Shaping a minibinder against a bacterial tail fiber protein

The starting design is an 87-residue minibinder that lays the face of a five-stranded sheet against its target, a bacterial tail fiber protein. The target sequence may represent just one domain.

Target sequence: MSEPFIGQIILFGGNFAIRNFAQCDGQLLPISQNTALFSILGTMYGGDGRTTFALPDLRGRSPLHYGTGPGLPNYALGQRGGGGAVAAATEPDAPRLPNYLALNYQIALMGIFPSRN

Starting design: MEFERMESDGKIVISAKVEDGGYKYTILVEFRPGDERALISAQAKKDDEMIVYQKRFPVKDEENFDEEAKEEIKKYYEEVKEEVKNR

Modelled complex:
Amino acid sequence: MSEPFIGQIILFGGNFAIRNFAQCDGQLLPISQNTALFSILGTMYGGDGRTTFALPDLRGRSPLHYGTGPGLPNYALGQRGGGGAVAAATEPDAPRLPNYLALNYQIALMGIFPSRN
Amino acid sequence: MEFERMESDGKIVISAKVEDGGYKYTILVEFRPGDERALISAQAKKDDEMIVYQKRFPVKDEENFDEEAKEEIKKYYEEVKEEVKNR
């Protein structure tokens, strides 16, 4: 429909990357072909910042809004955490994995350059 | 096909750039020694269109990884080129 903003993350019901998007698998991309996206992401998700940078890796992860909410810990942008699965595996009768449905997270490589306010 | 090799964040990165049919292709393999599989991606860019393909392949011999990666890059480029041609 409308063009996405570069860096916009969407959910997609299919098993492939749609045109102008890449799946959020934490992969490295060349900066030379993705200068606009690099200017937005930098290396917050990885990469050397000279030749490559990384996309977010959402495989097996739920997104969480960054910052510090009242009475909550601080979460930095790009921070990965959680997954007390070891504790879940040792605790009897405790539900440790919420019911989930895996979907395809993708990030726009091309589109409208987002302006800052 | 010319290959470039670099290392970043404990990963070996091998890439090649090819132009064909108006598309600029970048094929990139990344591998962290000790893993069983490497990631290969191909980015095809033309004007206002960009298409990304990716897959993983098993690494058979880490000591010969560079040559294995170059062969996978050549094969994947041909696969992706055919996919782009049939669009």

The binder's first strand and the loop after it meet a target loop at Gly47, Asp48 and Thr51. Its middle strands cross the target's stretch from Gln27 to Asn34. On the fifth strand, binder Met50 pairs its backbone with target Asn20, and binder Glu49 forms a salt bridge with target Arg19.

Every structure here, and every gain, loss or tie, is estimated by computation rather than measured. Each design is made from and compared with the current lead, the best design so far, which is initially the starting design.

1. Problem: Binder Leu39, on the fourth strand, rests against target Gln27. What does Leu39→Trp do? Solution: The mutation is disfavored by the calculation, and Leu39 stays. No reliable placement of the binder emerges, so there are no new contacts to read. Tryptophan's double ring may be too bulky for this spot.

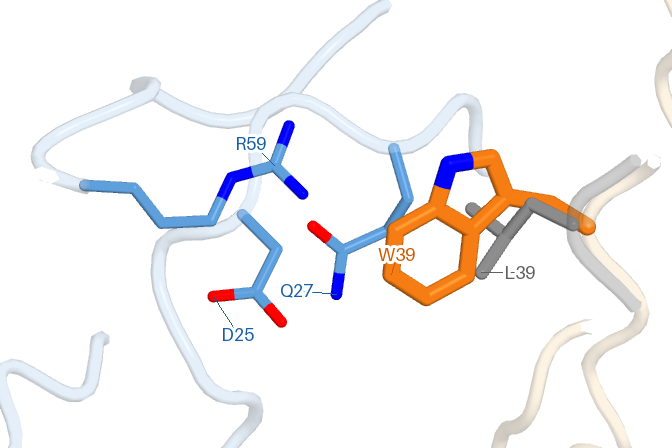
Leu39→Trp near target Asp25, Gln27 and Arg59, with the old side chain gray, the new one orange and the target's residues blue. Only one of the repeated predictions is pictured each time, with dashes for its possible hydrogen bonds; the text follows the consensus of the predictions, so the two can differ.

2. Problem: Binder Ser8, on the first strand, touches target Asp48, while binder Glu49 pairs with target Arg19. How do Ser8→Arg and Glu49→Gln fare together? Solution: The calculation disfavors the pair, and the binder's position becomes uncertain. Arginine may crowd the target loop despite the nearby negative charge, and neutral glutamine cannot form a salt bridge. Either could be responsible.

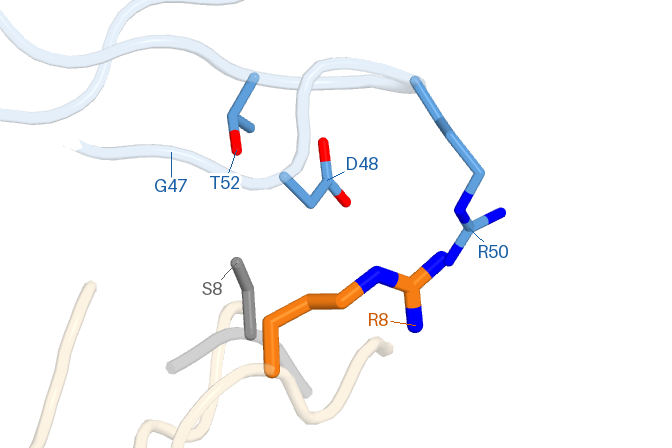
Ser8→Arg, overlaid on the earlier design's pose, with target Gly47, Asp48, Arg50 and Thr52.

3. Problem: The binder's own Asp48, in a loop, only grazes target Asn20 and Met110. Does Asp48→Asn matter? Solution: The calculation is indifferent, and the current lead stands. Asparagine makes the same faint contacts, suggesting that this peripheral charge contributes little.

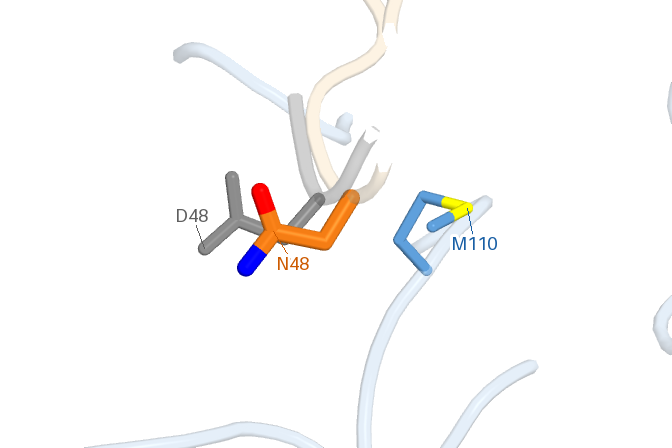
Binder Asp48→Asn beside target Met110.

4. Problem: Binder Glu30, on the third strand, lies against target Leu28 and hydrogen-bonds to its backbone. What follows from Glu30→Phe? Solution: This design is disfavored, and the complex is no longer modelled with confidence. Phenylalanine might suit a leucine neighbor, but its ring cannot supply the hydrogen bond and may not fit the space.

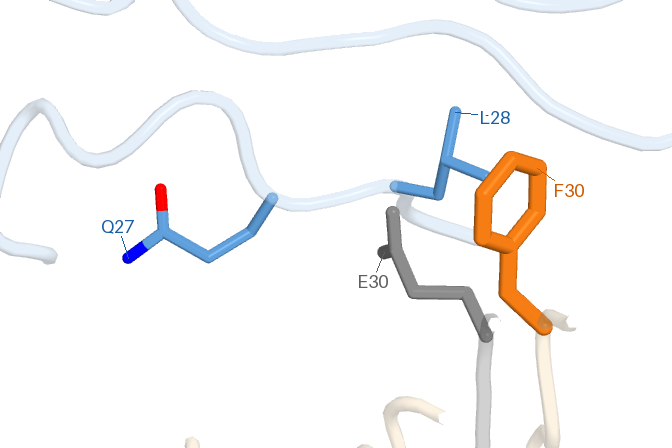
Glu30→Phe with target Gln27 and Leu28.

5. Problem: Binder Glu49 leans on target Arg19 and pairs with its charge. What happens when Glu49→Asp shortens the side chain? Solution: The result is about even, so Glu49 remains. Aspartate preserves the packing and the salt bridge, probably because the flexible arginine can accommodate a shorter partner.

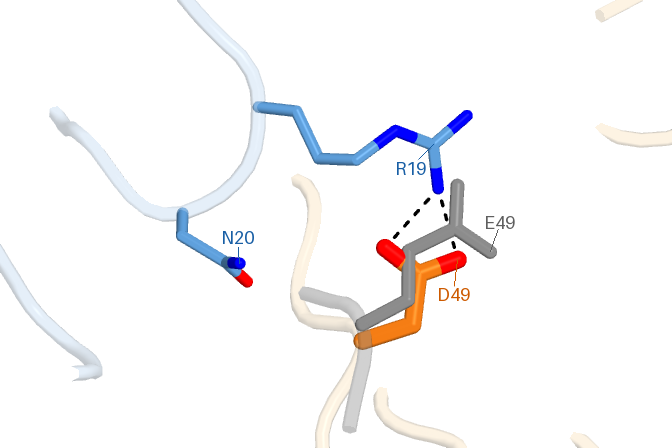
Glu49→Asp with target Arg19 and Asn20.

6. Problem: Binder Glu30 bonds to the backbone of target Leu28, and binder Asp47, in a loop, brushes target Met110. What comes of Glu30→His with Asp47→Gly? Solution: The combination is disfavored by the calculation and yields no trustworthy arrangement of the chains. Histidine may miss the backbone bond, or glycine may loosen the loop; the effects cannot be separated.

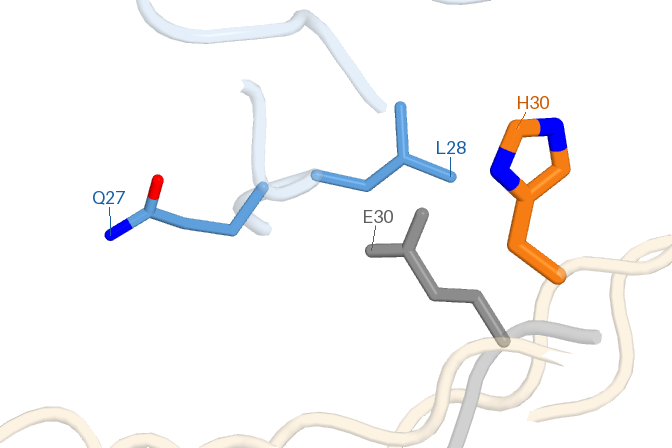
Glu30→His beside target Gln27 and Leu28.

7. Problem: Binder Leu39 still contacts target Gln27. How does Leu39→Tyr compare? Solution: It is neither favored nor disfavored, and leucine is retained. Tyrosine reaches target Asp25 as well as Gln27, without evident benefit. Its narrower ring may fit where tryptophan's does not.

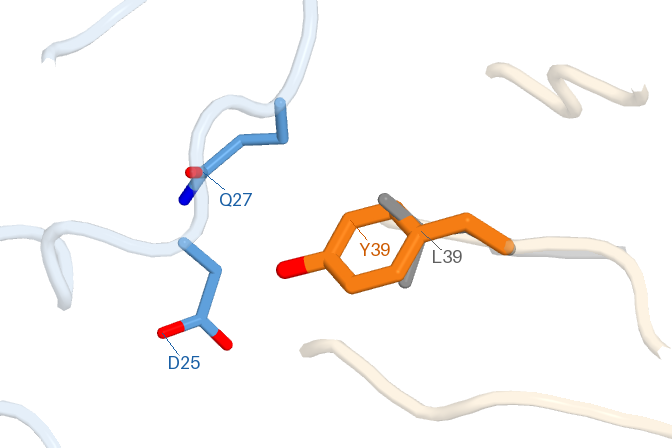
Leu39→Tyr with target Asp25 and Gln27.

8. Problem: Binder Ser8 is small and polar and sits against target Asp48. What is the effect of Ser8→Val? Solution: The calculation strongly favors it, and this design becomes the current lead. Valine packs against target Leu28 and Gly47 as well as Asp48, and farther away binder Met50 gains contact with target Asn34. A compact, nonpolar side chain probably fills space that serine leaves open, and valine's branched shape also suits a strand.

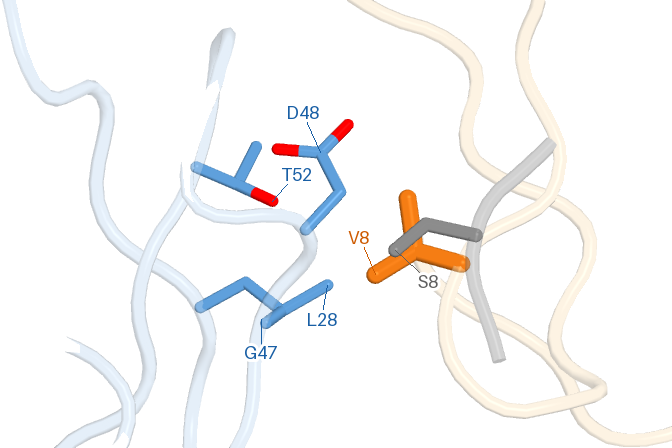
Ser8→Val among target Leu28, Gly47, Asp48 and Thr52.

9. Problem: In the current lead, binder Glu30 bonds to the backbone of target Leu28, and binder Glu49 lies along target Arg19. What do Glu30→Ser and Glu49→Tyr bring? Solution: Together they are disfavored. Tyrosine still touches Arg19, but serine makes no consistent target contact, and binder Met50 parts from target Asn34. Serine's short reach is a plausible cause, though tyrosine may share the blame.

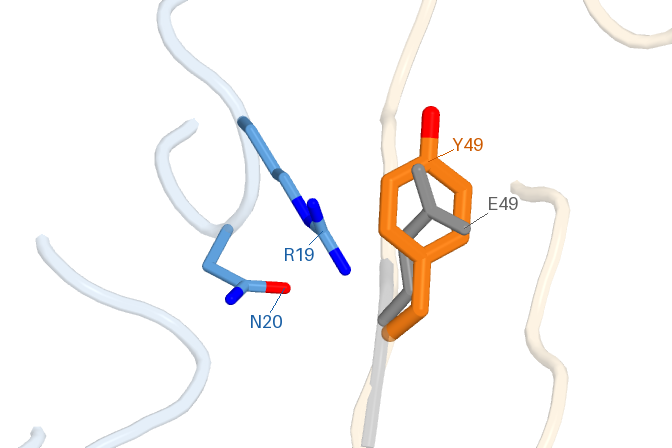
Glu49→Tyr next to target Arg19 and Asn20.

10. Problem: Binder Gln54, on the fifth strand, hydrogen-bonds to target Asp25 and Gln27, while binder Glu30 engages target Leu28. How does the pair Glu30→Gln and Gln54→Asn perform? Solution: The calculation disfavors it. Gln30 keeps the backbone bond and also touches target Gln27, whereas Asn54 has no lasting contact. Binder Gln43 gains target Pro30, and binder Met50 loses target Asn34. Asparagine may be too short to reach its partners, although neither mutation is tested alone.

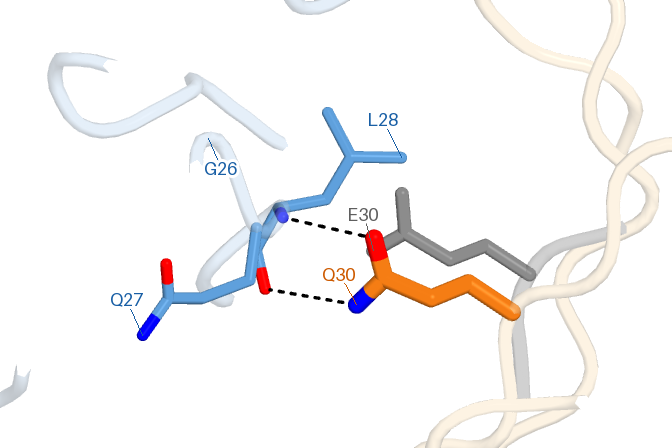
Glu30→Gln with target Gly26, Gln27 and Leu28.

11. Problem: Binder Met50 bonds through its backbone to target Asn20 and nestles against target Asn34, Leu109 and Met110. What does Met50→His change? Solution: Histidine is disfavored, so methionine stays. The backbone bonds and the contacts with Leu109 and Met110 survive, but that with Asn34 goes, while binder Gln43 picks up target Pro30. A rigid, polar ring probably matches this largely greasy patch less well than flexible methionine does.

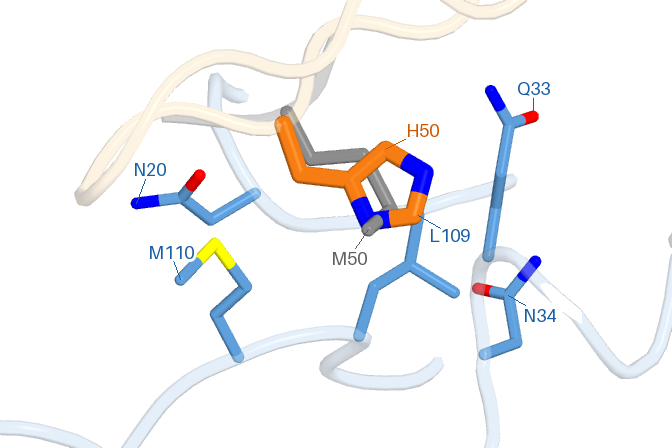
Met50→His among target Asn20, Gln33, Asn34, Leu109 and Met110.

12. Problem: The binder's Leu28, on the third strand, only skims the target's Leu28 and Thr52. Where does Leu28→Glu leave the design? Solution: It is strongly disfavored by the calculation. Glutamate lightly touches target Leu28 and Pro30, binder Glu30 gains target Gln27, and binder Met50 loses target Asn34. These small shifts do not explain so large a drop. One possibility is the cost of shielding a charge from water among nonpolar neighbors.

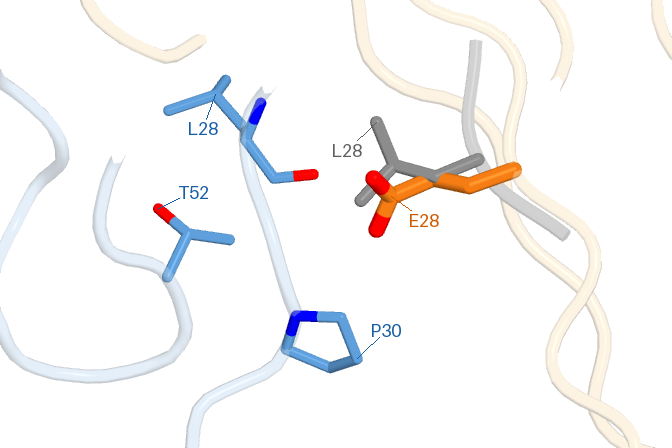
Binder Leu28→Glu facing target Leu28, Pro30 and Thr52.

13. Problem: Binder Val13, on the second strand, makes glancing contact with target Leu28. What does the extra carbon of Val13→Ile do? Solution: The calculation disfavors it heavily, and valine remains. Isoleucine does pack against target Leu28, so the contacts alone offer no explanation. The added bulk may disturb an already close fit.

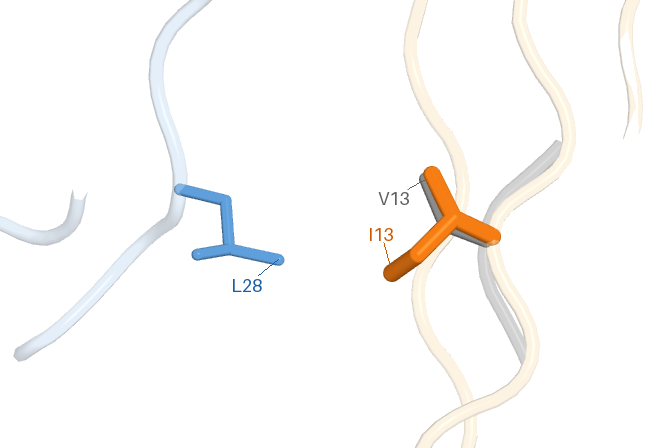
Val13→Ile beside target Leu28.

14. Problem: Binder Val8 contacts target Leu28, Gly47 and Asp48, and binder Lys45, on the fourth strand, hydrogen-bonds to the backbone of target Gln33. What results from Val8→Ser with Lys45→Glu? Solution: This design is disfavored by a wide margin. Serine trades valine's packing for a bond to the backbone of target Asp48, glutamate scarcely reaches Gln33, and binder Met50 loses target Asn34. Design 8 suggests that removing valine could account for much of the drop, leaving the cost of Lys45→Glu uncertain.

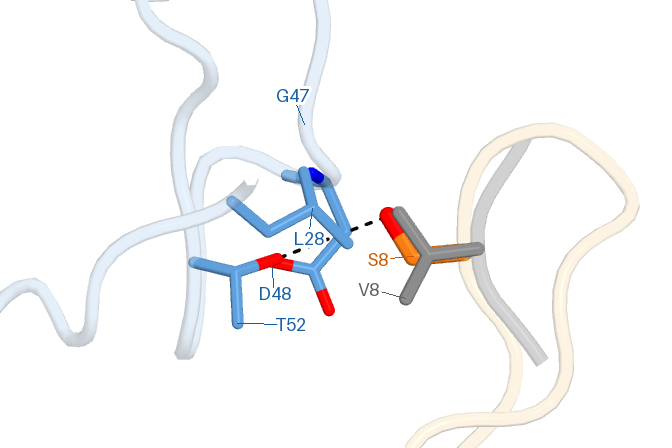
Val8→Ser with target Leu28, Gly47, Asp48 and Thr52.

15. Problem: Binder Asp9, in the loop after the first strand, hydrogen-bonds to the backbone of target Gly47. How is the charge reversal Asp9→Lys received? Solution: Lysine is disfavored, and Asp9 stays. The bond gives way to a marginal contact with Gly47. Aspartate can accept a hydrogen bond from a backbone amide and lysine's side chain cannot, which may explain the difference.

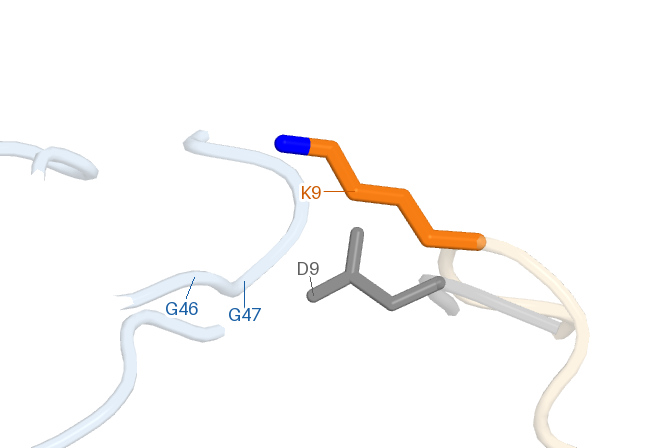
Asp9→Lys near target Gly46 and Gly47.

16. Problem: Binder Thr26, on the third strand, presses on target Pro30 and hydrogen-bonds to target Gln33. What happens with Thr26→Ala? Solution: The mutation is favored by the calculation and joins Val8 in the current lead. Alanine packs against Gln33 without the hydrogen bond, and binder Lys45 gains contact with target Met110. Meanwhile, binder Lys24 loses its backbone bond to Gln33, and binder Met50 leaves target Asn34. This mixed picture gives no clear reason, but a smaller side chain may let the sheet settle more comfortably against the target's short helix.

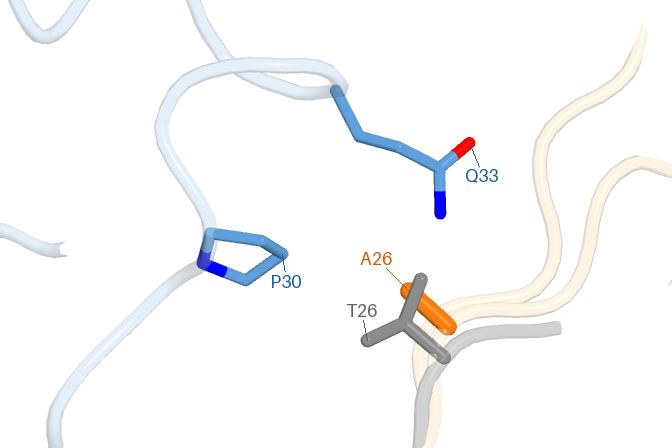
Thr26→Ala with target Pro30 and Gln33.

17. Problem: Binder Met6, on the first strand, rests on target Thr51. How does Met6→Phe fare? Solution: The calculation finds little difference, and Met6 is kept. The ring touches target Thr52 as well as Thr51, but binder Val8 loses contact with target Leu28, so gain and loss may cancel.

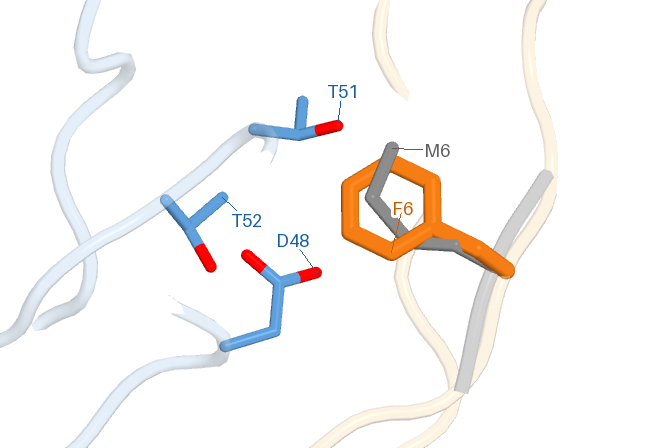
Met6→Phe near target Asp48, Thr51 and Thr52.

18. Problem: Arg87, at the binder's C terminus, just reaches the similarly charged target Arg19. What does Arg87→Tyr do? Solution: The outcome is neutral, leaving the current lead unchanged. Tyrosine lies against Arg19 and removes the like-charge pairing, which suggests that any repulsion at this chain end costs little.

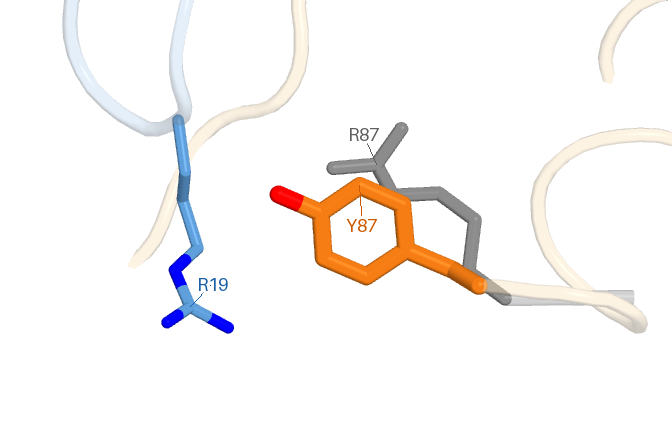
Arg87→Tyr beside target Arg19.

19. Problem: Binder Ser15, on the second strand, has no persistent target contact, and binder Arg87 still grazes target Arg19. What comes of Ser15→Leu with Arg87→Gln? Solution: The calculation favors the pair, and both enter the current lead. Leu15 packs against target Pro30, and Gln87 hydrogen-bonds to target Arg19. Binder Leu28 also closes onto target Leu28, and binder Ile51 onto Arg19. Broader nonpolar packing, the new hydrogen bond or both may be responsible, since neither mutation appears alone.

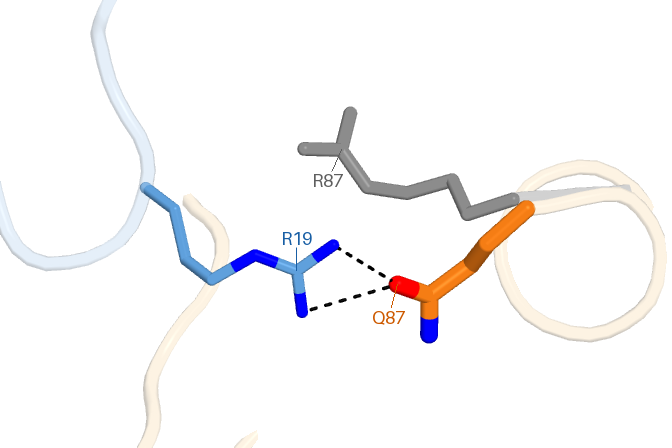
Arg87→Gln beside target Arg19.

Design 19 is the best overall. It carries Ser8→Val, Ser15→Leu, Thr26→Ala and Arg87→Gln, is strongly favored over the starting design, and has a confidently predicted interface.

Final design: MEFERMEVDGKIVILAKVEDGGYKYAILVEFRPGDERALISAQAKKDDEMIVYQKRFPVKDEENFDEEAKEEIKKYYEEVKEEVKNQ

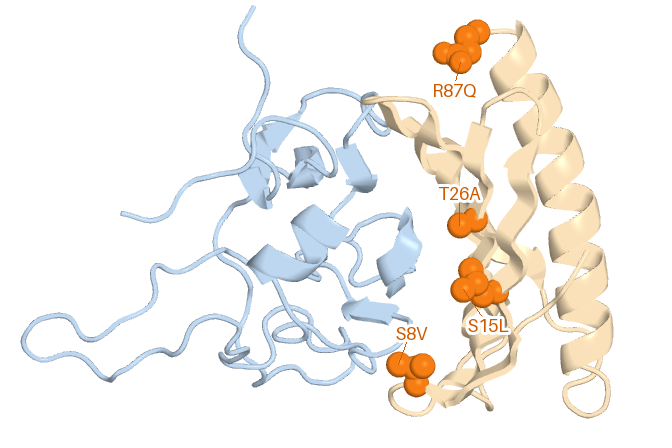
The whole final complex, with the target pale blue, the binder pale orange and the side chains that differ from the start as orange spheres.

Against this target, the predictions favor a closely fitted nonpolar surface over target Leu28 and Pro30. The clearest preference is for compact valine at binder position 8. Alanine is preferred to threonine at 26, valine to isoleucine at 13, and leucine to glutamate at 28. Leucine at 15 extends this surface, though its support is shared with glutamine at 87.

Around that center, the favored designs keep polar side chains that reach their partners. Binder Asp9 and Glu30 bond to the target backbone, and binder Gln54 meets target Asp25 and Gln27, although the case for Gln54 rests on a paired mutation. Flexible binder Met50 covers target Leu109 and Met110, and either acidic residue serves at binder position 49, opposite target Arg19.

On the binder, the predictions argue against a negative charge at 28, extra bulk at 13, lysine at 9, phenylalanine at 30, tryptophan at 39 and histidine at 50. Added contact alone is a poor guide: phenylalanine at 6 and tyrosine at 39 or 87 each touch more of the target without a computed gain.